# Reshaping a minibinder against a GIY-YIG domain protein

A tryptophan on one of the target's helices offered a broad aromatic face for a binder to lean on. Around it lay a second tryptophan, several other hydrophobic side chains and a scattering of charges. The target was a GIY-YIG domain-containing protein from Alphaproteobacteria, possibly a single domain of it.

Target sequence: MGIGVLRPPPAIASAWQTRPCVYILASRRHGTLYVGVTGDLVRRVWVHREHPSGFCAHYRVDRLVWYEPQTDMIAAIAFEKRLKRWRRAWKIALIEKQNPDWRDLYPELTTGTAGLQAIERPSRQ

Starting binder, 85 residues: NMTPEERLDEAISELEEAKEMLLSAKKLNKEKYEKIVSFLSQLQVGKRAGFDLEELFADEQFQKDLQEQKQVIKNVKDYVEKENQ

Folding the sequences together gives this model.
């Protein structure tokens, strides 16, 4: 592994680090989509990337392409259930509105605006 | 009649009012709160994403959800009124 020591989630991650979020992972541009909900986005995506299981492991779904903070966990869970039932075209439109290139958003959560952590080198296409 | 944009904004406003009523009640009704915030989040996210509103309002499932939400909002108002007596 190119990291002999697992990188912990950075403490300087944005305010959403401690807020409930709904998120979408993709295997690639226009690939398989996974909708999830979490109380800790950075940690949850880190787990998907480092210790994949179930659906996401089977379909290799680990690129964070969209997320939205929610006011509380009740709201987040309720919205996640609705988002899962959205048409695929609507999910794609949602992603592309703010992320037209389907960039992996995880590095931005871990580096903040002040700088890039040198040990975060590998990226997946 | 209202434009699709006006219909969306009105629906959002009504759901926001219902949400605030539930949060102000002495006892939060989790079931009603889930129904209100679920649909409110869908509308707010869809608005920010710039969905084609003509297509959205034509969707059969969305039309059902809109009609159901009218009753949900009425049930919220009734609940909060009883809770505050």
């Amino acid at each position: 592994m190119g990291i002999g020591v697992l990188r912990p989630p950075p403490a300087i991650a944005s305010a959403w680090q401690t807020r409930p979020c709904v998120y979408i992972l993709a295997s690639r541009r226009h690939g398989t989509l996974y909708v999830g909900v979490t109380g800790d986005l950075v940690r949850r995506v880190w787990v998907h990337r480092e210790h994949p299981s179930g659906f996401c492991a089977h379909y290799r779904v680990d690129r964070l392409v969209w997320y939205e903070p929610q006011t509380d966990m009740i709201a987040a869970i309720a919205f996640e259930k609705r988002l899962k039932r959205w048409r695929r075209a609507w999910k794609i439109a949602l992603i592309e509105k703010q992320n037209p290139d389907w960039r992996d958003l995880y590095p931005e959560l871990t580096t903040g605006t002040a700088g890039l952590q040198a040990i975060e080198r590998p990226s997946r296409q | 009649n209202m434009t699709p944009e006006e219909r969306l904004d009105e629906a959002i406003s009504e759901l926001e009012e219902a949400k605030e009523m539930l949060l102000s009640a002495k006892k939060l009704n989790k079931e009603k709160y889930e129904k209100i915030v679920s649909f409110l989040s869908q509308l707010q996210v869809g608005k920010r994403a710039g969905f084609d509103l003509e297509e959205l309002f034509a969707d059969e499932q969305f039309q059902k959800d809109l009609q159901e939400q009218k009753q949900v909002i009425k049930n919220v108002k009734d609940y909060v009124e009883k809770e505050n007596q």

All structures and changes in binding described here came from computation, not experiment.

The binder's second helix ran from target I74 past F79 to L94, while the following loop and third helix met that first tryptophan, target W90. Each design was made by editing the reference, meaning the best binder so far, initially the starting sequence.

## 1. A49Y and D65R

Binder A49, in the second helix, rested against target L94, and D65, in the fourth, formed a salt bridge with target R82. With both replaced, the design was predicted to bind far worse and had no reliable placement on the target. Tyrosine may have crowded the site and arginine may have repelled R82, but the effects were not separated.

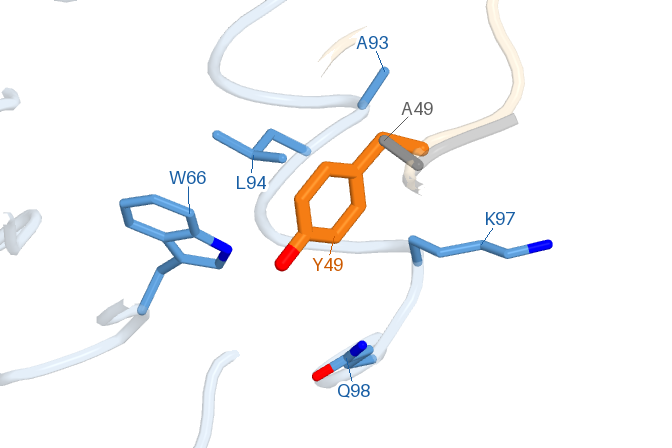
A49Y laid onto the reference pose near target L94, K97 and Q98, with the old side chain gray, the new one orange and target residues blue. Throughout, dashed lines are the polar contacts of just the one model drawn; the text follows the consensus of the predictions, so the two can differ.

## 2. K30R and A49V

In the second helix, K30 grazed target I74 and A49 lay against target L94. Predicted binding was weaker after these edits, and the pose was uncertain. Branched valine suits helices less well than alanine and needs more room, though K30R could also have contributed.

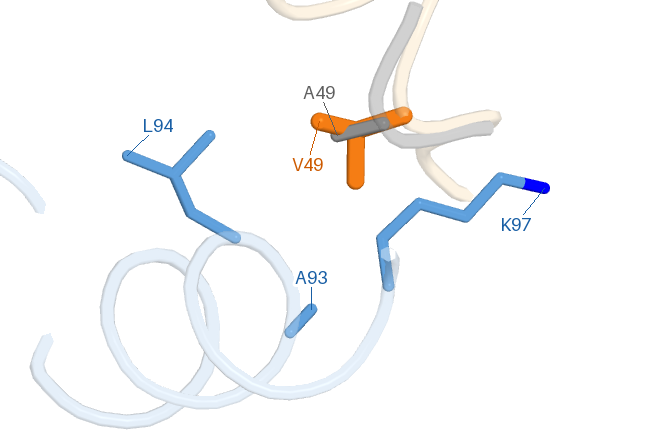
A49V beside target A93, L94 and K97.

## 3. V45T

V45, also in the second helix, nestled among target E68, F79 and L94. This single edit was predicted to weaken binding greatly, leaving no dependable pose. Threonine has nearly valine's shape, so the likely cost was placing a hydroxyl where a methyl had met hydrophobic neighbors.

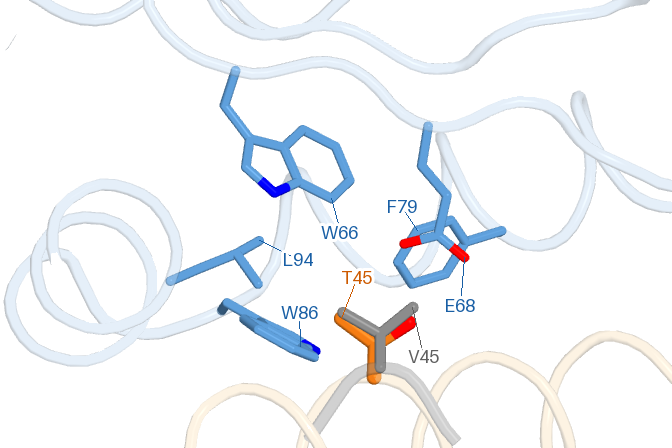
V45T among target W66, E68, F79, W86 and L94.

## 4. Y33R and E34D

Early in the second helix, Y33 hydrogen-bonded to target D72 and lay against it and I74, which binder E34 also touched. The design was predicted to bind much more weakly, and its contacts could not be established. Losing the aromatic ring was a plausible cause, as was aspartate's poorer fit in helices.

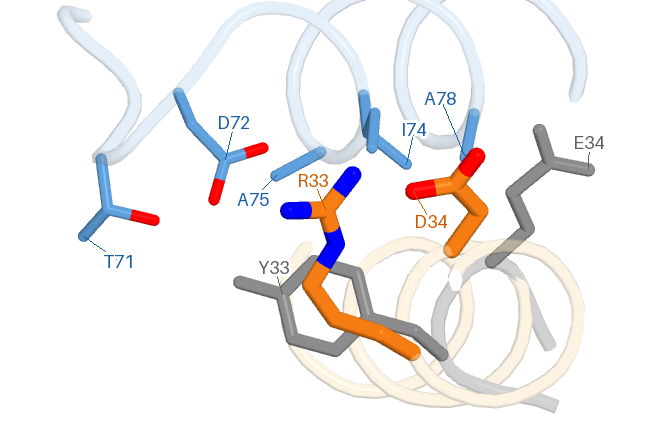
Y33R and E34D laid onto the reference pose near target D72, I74 and A78.

## 5. F51Y and D65S

Loop residue F51 sat against target W86 and W90, while D65 paired with target R82. Binding was predicted to be far worse, with no settled pose. The edits put a hydroxyl into an aromatic cluster and removed a charge pair, and either might have been costly.

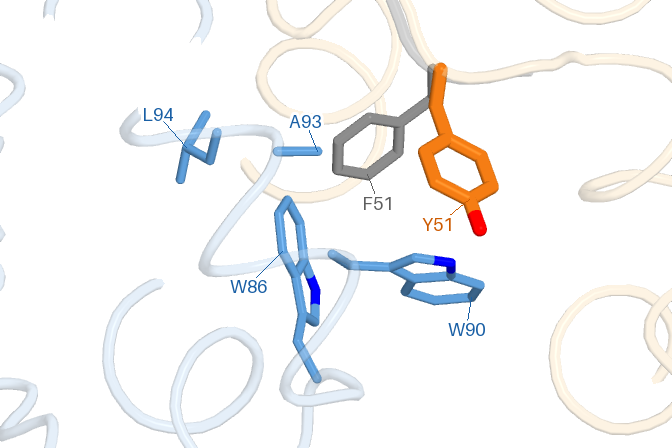
F51Y laid onto the reference pose among target W86, W90, A93 and L94.

## 6. E34T and L56M

E34 touched target I74, and L56, in the third helix, touched target W90. The design was predicted to bind about as well as the reference, which was kept. T34 only brushed target I74 and A78, M56 made no lasting contact, and binder Q42 moved its hydrogen bond from target W86 to R82. The original contacts of E34 and L56 seemed dispensable here.

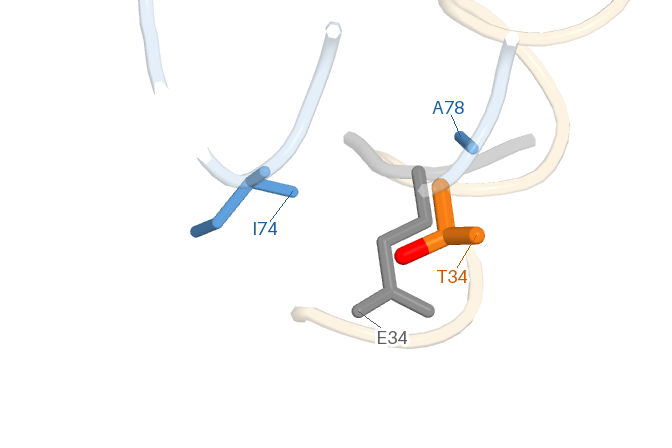
E34T beside target I74 and A78.

## 7. Y33H and S41Y

Y33 met target D72 and I74. Two turns along, S41 hydrogen-bonded to target Q70 and touched F79. The prediction was for much weaker binding, without a trustworthy pose. Tyrosine may have been too bulky for serine's place, and histidine too short to stand in for Y33.

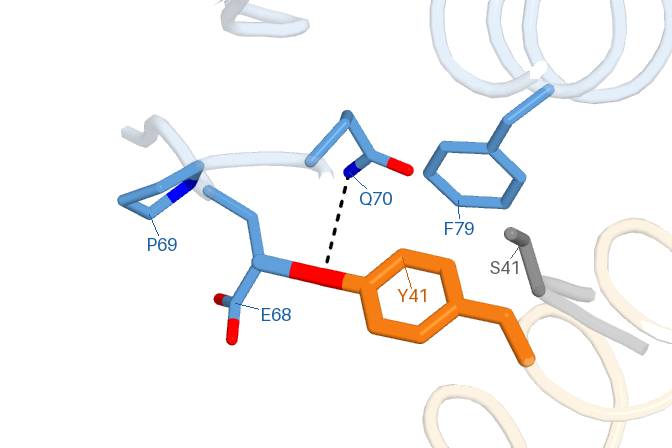
S41Y near target E68, Q70 and F79.

## 8. R48E

R48, late in the second helix, formed a salt bridge with target E68. With the charge reversed, the design was predicted to bind worse, and its placement became doubtful. An attraction had probably turned into repulsion between carboxylates.

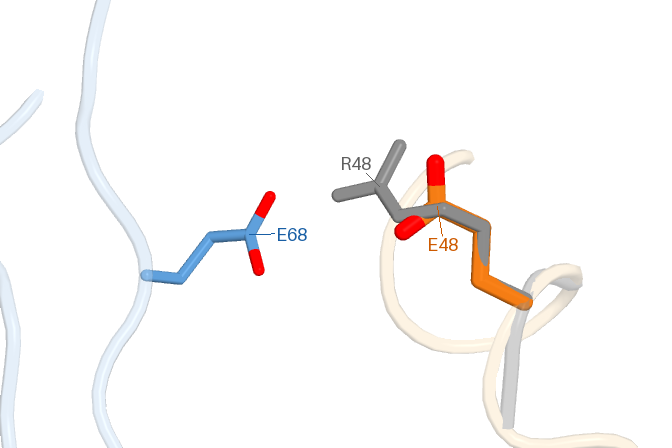
R48E beside target E68.

## 9. Y33H

Here Y33, the partner of target D72 and I74, was edited alone. Predicted binding fell sharply, and no reliable pose emerged. This edit was thus enough to produce a loss like that of design 7. The smaller, more polar histidine probably could not both reach D72 and cover I74.

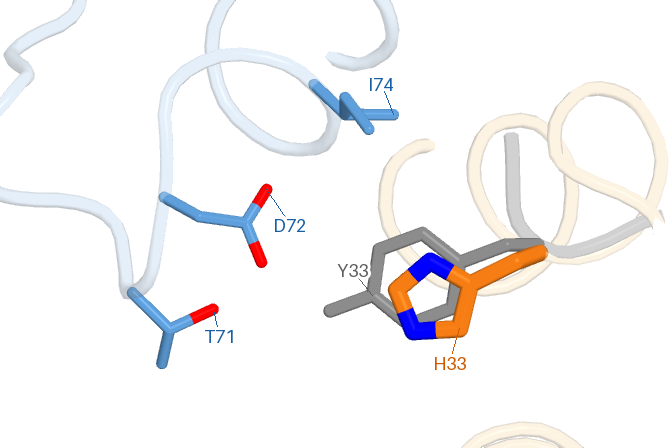
Y33H laid onto the reference pose near target T71, D72 and I74.

## 10. Y33M and R48K

Y33 supplied a hydrogen bond to target D72, and R48 a salt bridge to target E68. The design was predicted to bind far more weakly, with its contacts unresolved. Methionine kept hydrophobic bulk and lysine kept the charge, suggesting that shape or hydrogen bonding mattered at one or both positions.

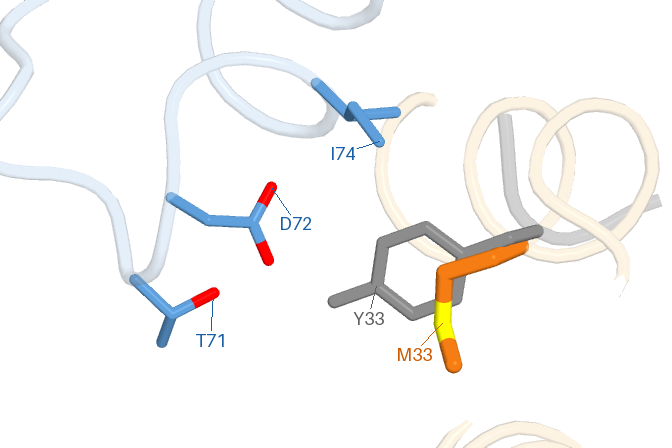
Y33M laid onto the reference pose near target T71, D72 and I74.

## 11. F39Y and R48A

F39, midway along the second helix, leaned on target R82, while R48 paired with target E68. Much worse binding was predicted, and the binder found no convincing position. Alanine could not form the salt bridge, a likely cost, but the share due to F39Y remained unknown.

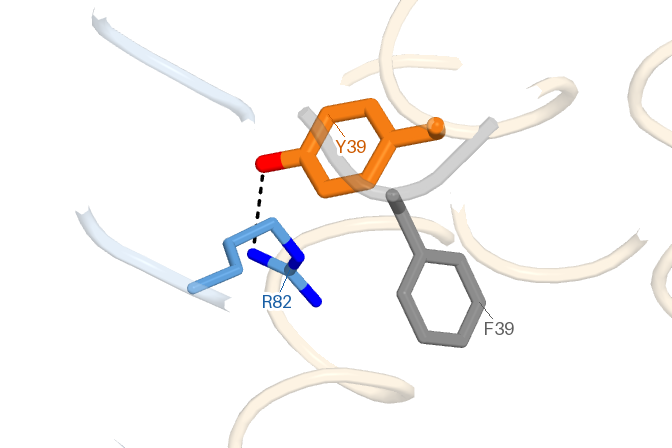
F39Y beside target R82.

## 12. V45F and E55R

V45 fitted against target E68, F79 and L94, and E55, in the third helix, made a salt bridge with target R87. The design was predicted to bind far worse and lacked a credible pose. Phenylalanine may have overfilled valine's space, and arginine may have repelled R87.

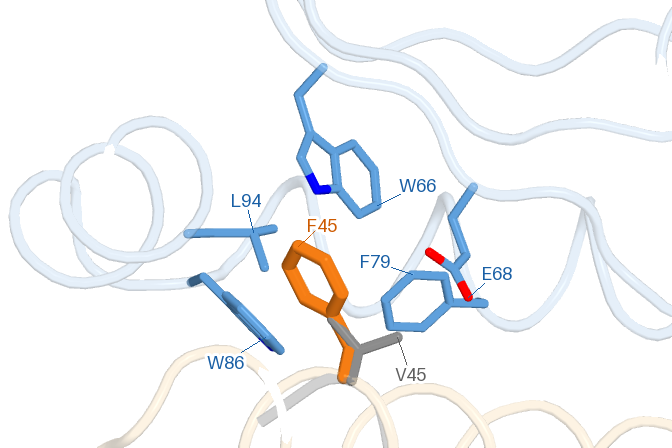
V45F laid onto the reference pose among target E68, F79, W86 and L94.

## 13. L43A and G46S

Within the second helix, L43 had no regular target contact and G46 just grazed target W86. This design was predicted to bind far more tightly and became the reference.

A43 still made no lasting contact, and S46 still only grazed W86. Binder S38 gained a backbone hydrogen bond with target R82, and binder Q42 switched its hydrogen bond from W86 to R82. Replacing flexible glycine may have steadied the helix, although neither edit was tested alone.

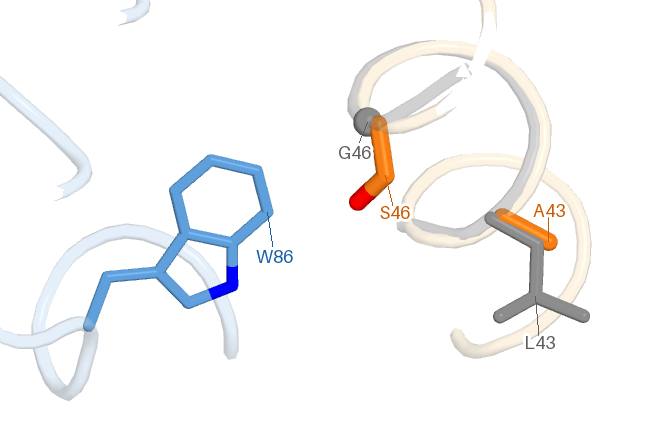
G46S and L43A with target W86.

## 14. Q69M

Q69, in the fourth helix, had no consistent contact with the target. Methionine there was predicted to make binding much weaker. M69 likewise stayed off the target. Binder V45 gained contact with target W86, but K30 lost its packing with target I74, Y33 its packing with target D72, and S38 its backbone bond with target R82. These distant shifts suggested an indirect effect without explaining it.

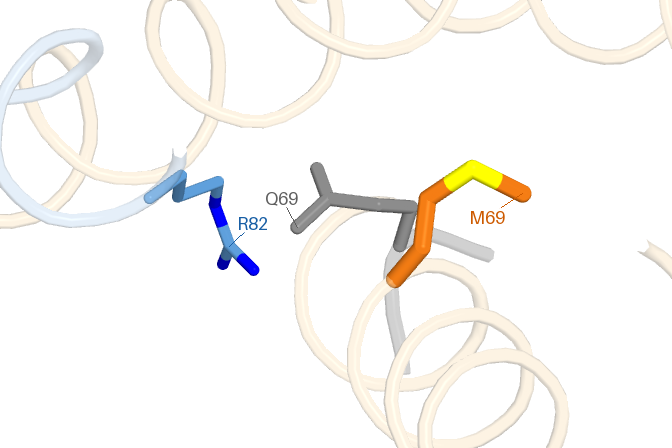
Q69M with target R82.

## 15. L56M and Q69D

L56 rested on target W90, whereas Q69 had no regular partner on the target. The design was predicted to bind far worse. M56 still touched W90, and D69 skimmed target R82, while the hydrogen-bond changes of design 13 were reversed. Since L56M had been tolerated in design 6, losing glutamine 69 was the likelier cause.

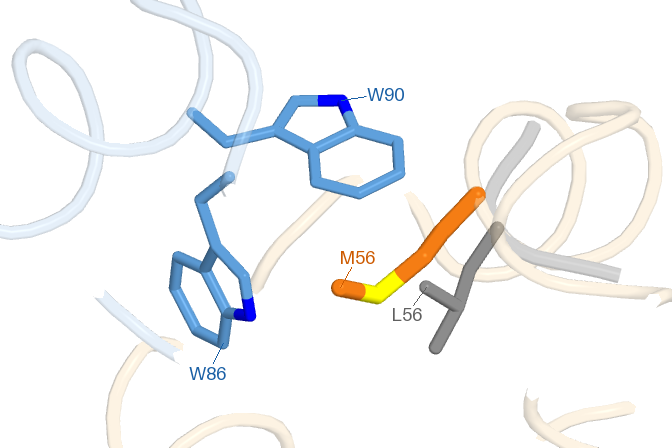
L56M beside target W86 and W90.

## 16. S38D and Q42F

At the center of the second helix, S38 and Q42 both hydrogen-bonded to target R82 and touched target A78 and W86, respectively. Predicted binding was far weaker, and the pose was unreliable. Aspartate near arginine and phenylalanine near tryptophan can look attractive, but here they probably disrupted a closely fitted polar network.

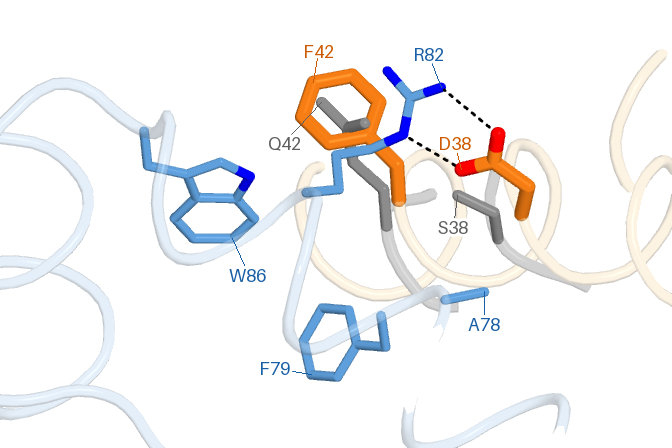
Q42F and S38D near target A78, F79, R82 and W86.

## 17. L28F

L28 lay in the loop before the second helix, with no sustained target contact. The design was predicted to bind better, so L28F joined L43A and G46S in the reference.

F28 made no sustained contact either. Binder Q42 returned its hydrogen bond from target R82 to W86, and binder V45 also reached W86. Binder Y33 lost its packing with target D72, and S38 its backbone bond with R82. These exchanges did not clearly explain the gain.

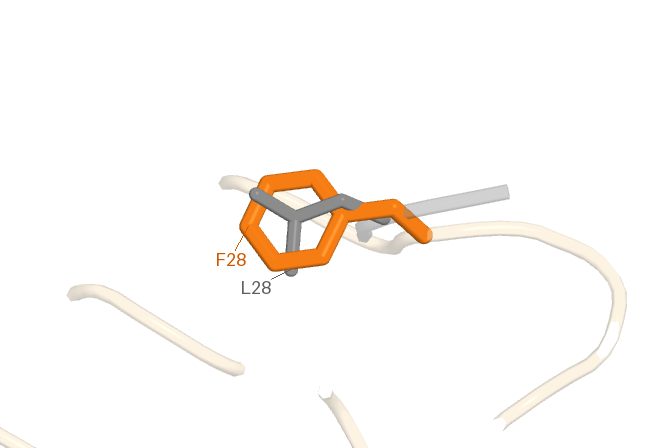
L28F, with no target residue near enough to be drawn.

## 18. V37A and S46M

Along the second helix, V37 touched target A75 and S46 only skimmed target W86. Much tighter binding was predicted, and both edits were carried into the reference.

M46 lay against target W86 and W90, and A37 kept the contact with A75. Binder Y33, E34 and S38 gained packing with target D72, A78 and R82, respectively, while V45 lost target W86 and A49 lost target L94. Methionine plausibly filled space beside the tryptophans, and alanine may have let the helix settle closer. The credit belonged to the pair.

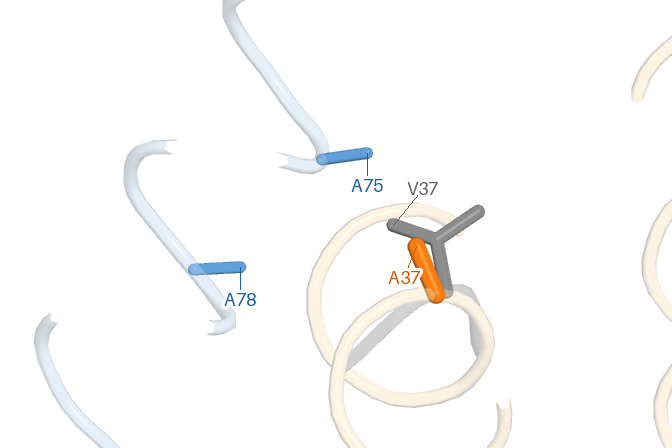
V37A beside target A75 and A78.

## 19. Q61Y and D65N

In the fourth helix, Q61 touched target W90 and D65 formed its salt bridge with target R82. Predicted binding was essentially unchanged, and the reference stayed. Y61 lay against target R87 and W90 and hydrogen-bonded to the backbone of target R85. N65 held R82 by a hydrogen bond, and binder F28 lost a contact it had acquired with target I74. Gains and losses may have canceled.

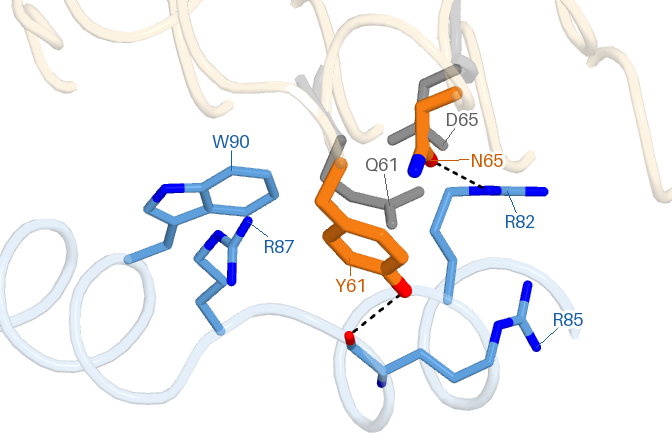
Q61Y and D65N near target R82, R85, R87 and W90.

## What the target wanted from a binder

Design 18 was the best overall. It carried L28F, V37A, L43A and G46M, the last by way of serine, and was predicted to bind far more tightly than the start, with a confidently modelled interface.

Final sequence: NMTPEERLDEAISELEEAKEMLLSAKKFNKEKYEKIASFLSQAQVMKRAGFDLEELFADEQFQKDLQEQKQVIKNVKDYVEKENQ

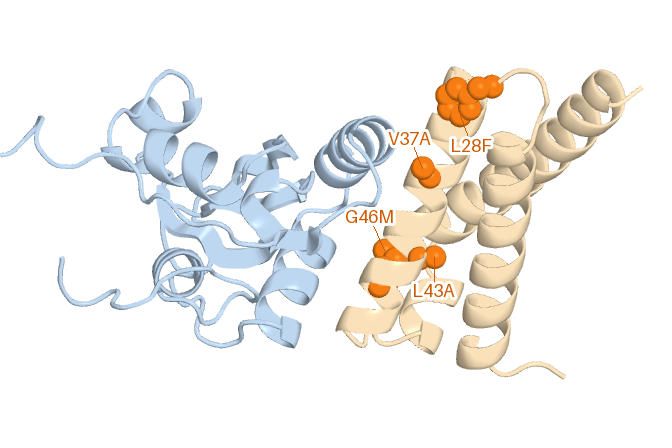
The final complex, with the target pale blue, the binder pale orange and side chains that differ from the start as orange spheres.

The predictions favored an interface carried by the binder's second helix. Single edits supported tyrosine at 33 for target D72 and I74, nonpolar valine at 45 for target F79 and L94, and arginine at 48 for target E68. Paired edits suggested small side chains at 37, 41 and 49, and neutral hydrogen-bonding ones at 38 and 42.

Around target W86 and W90, the favored design offered hydrophobic cover from binder M46 and F51, with binder D59 and D65 pairing with target R87 and R82 nearby. Less direct positions counted too: the predictions preferred phenylalanine at 28 and glutamine at 69, and alanine at 43 came with a favorable pair.

The predictions argued against histidine at binder position 33, polar threonine at 45, a negative charge at 48 and replacing Q69. More tentatively, because those edits came in pairs, they disfavored bulky rings at 41, 42, 45 and 49, and positive charges facing the target's arginines.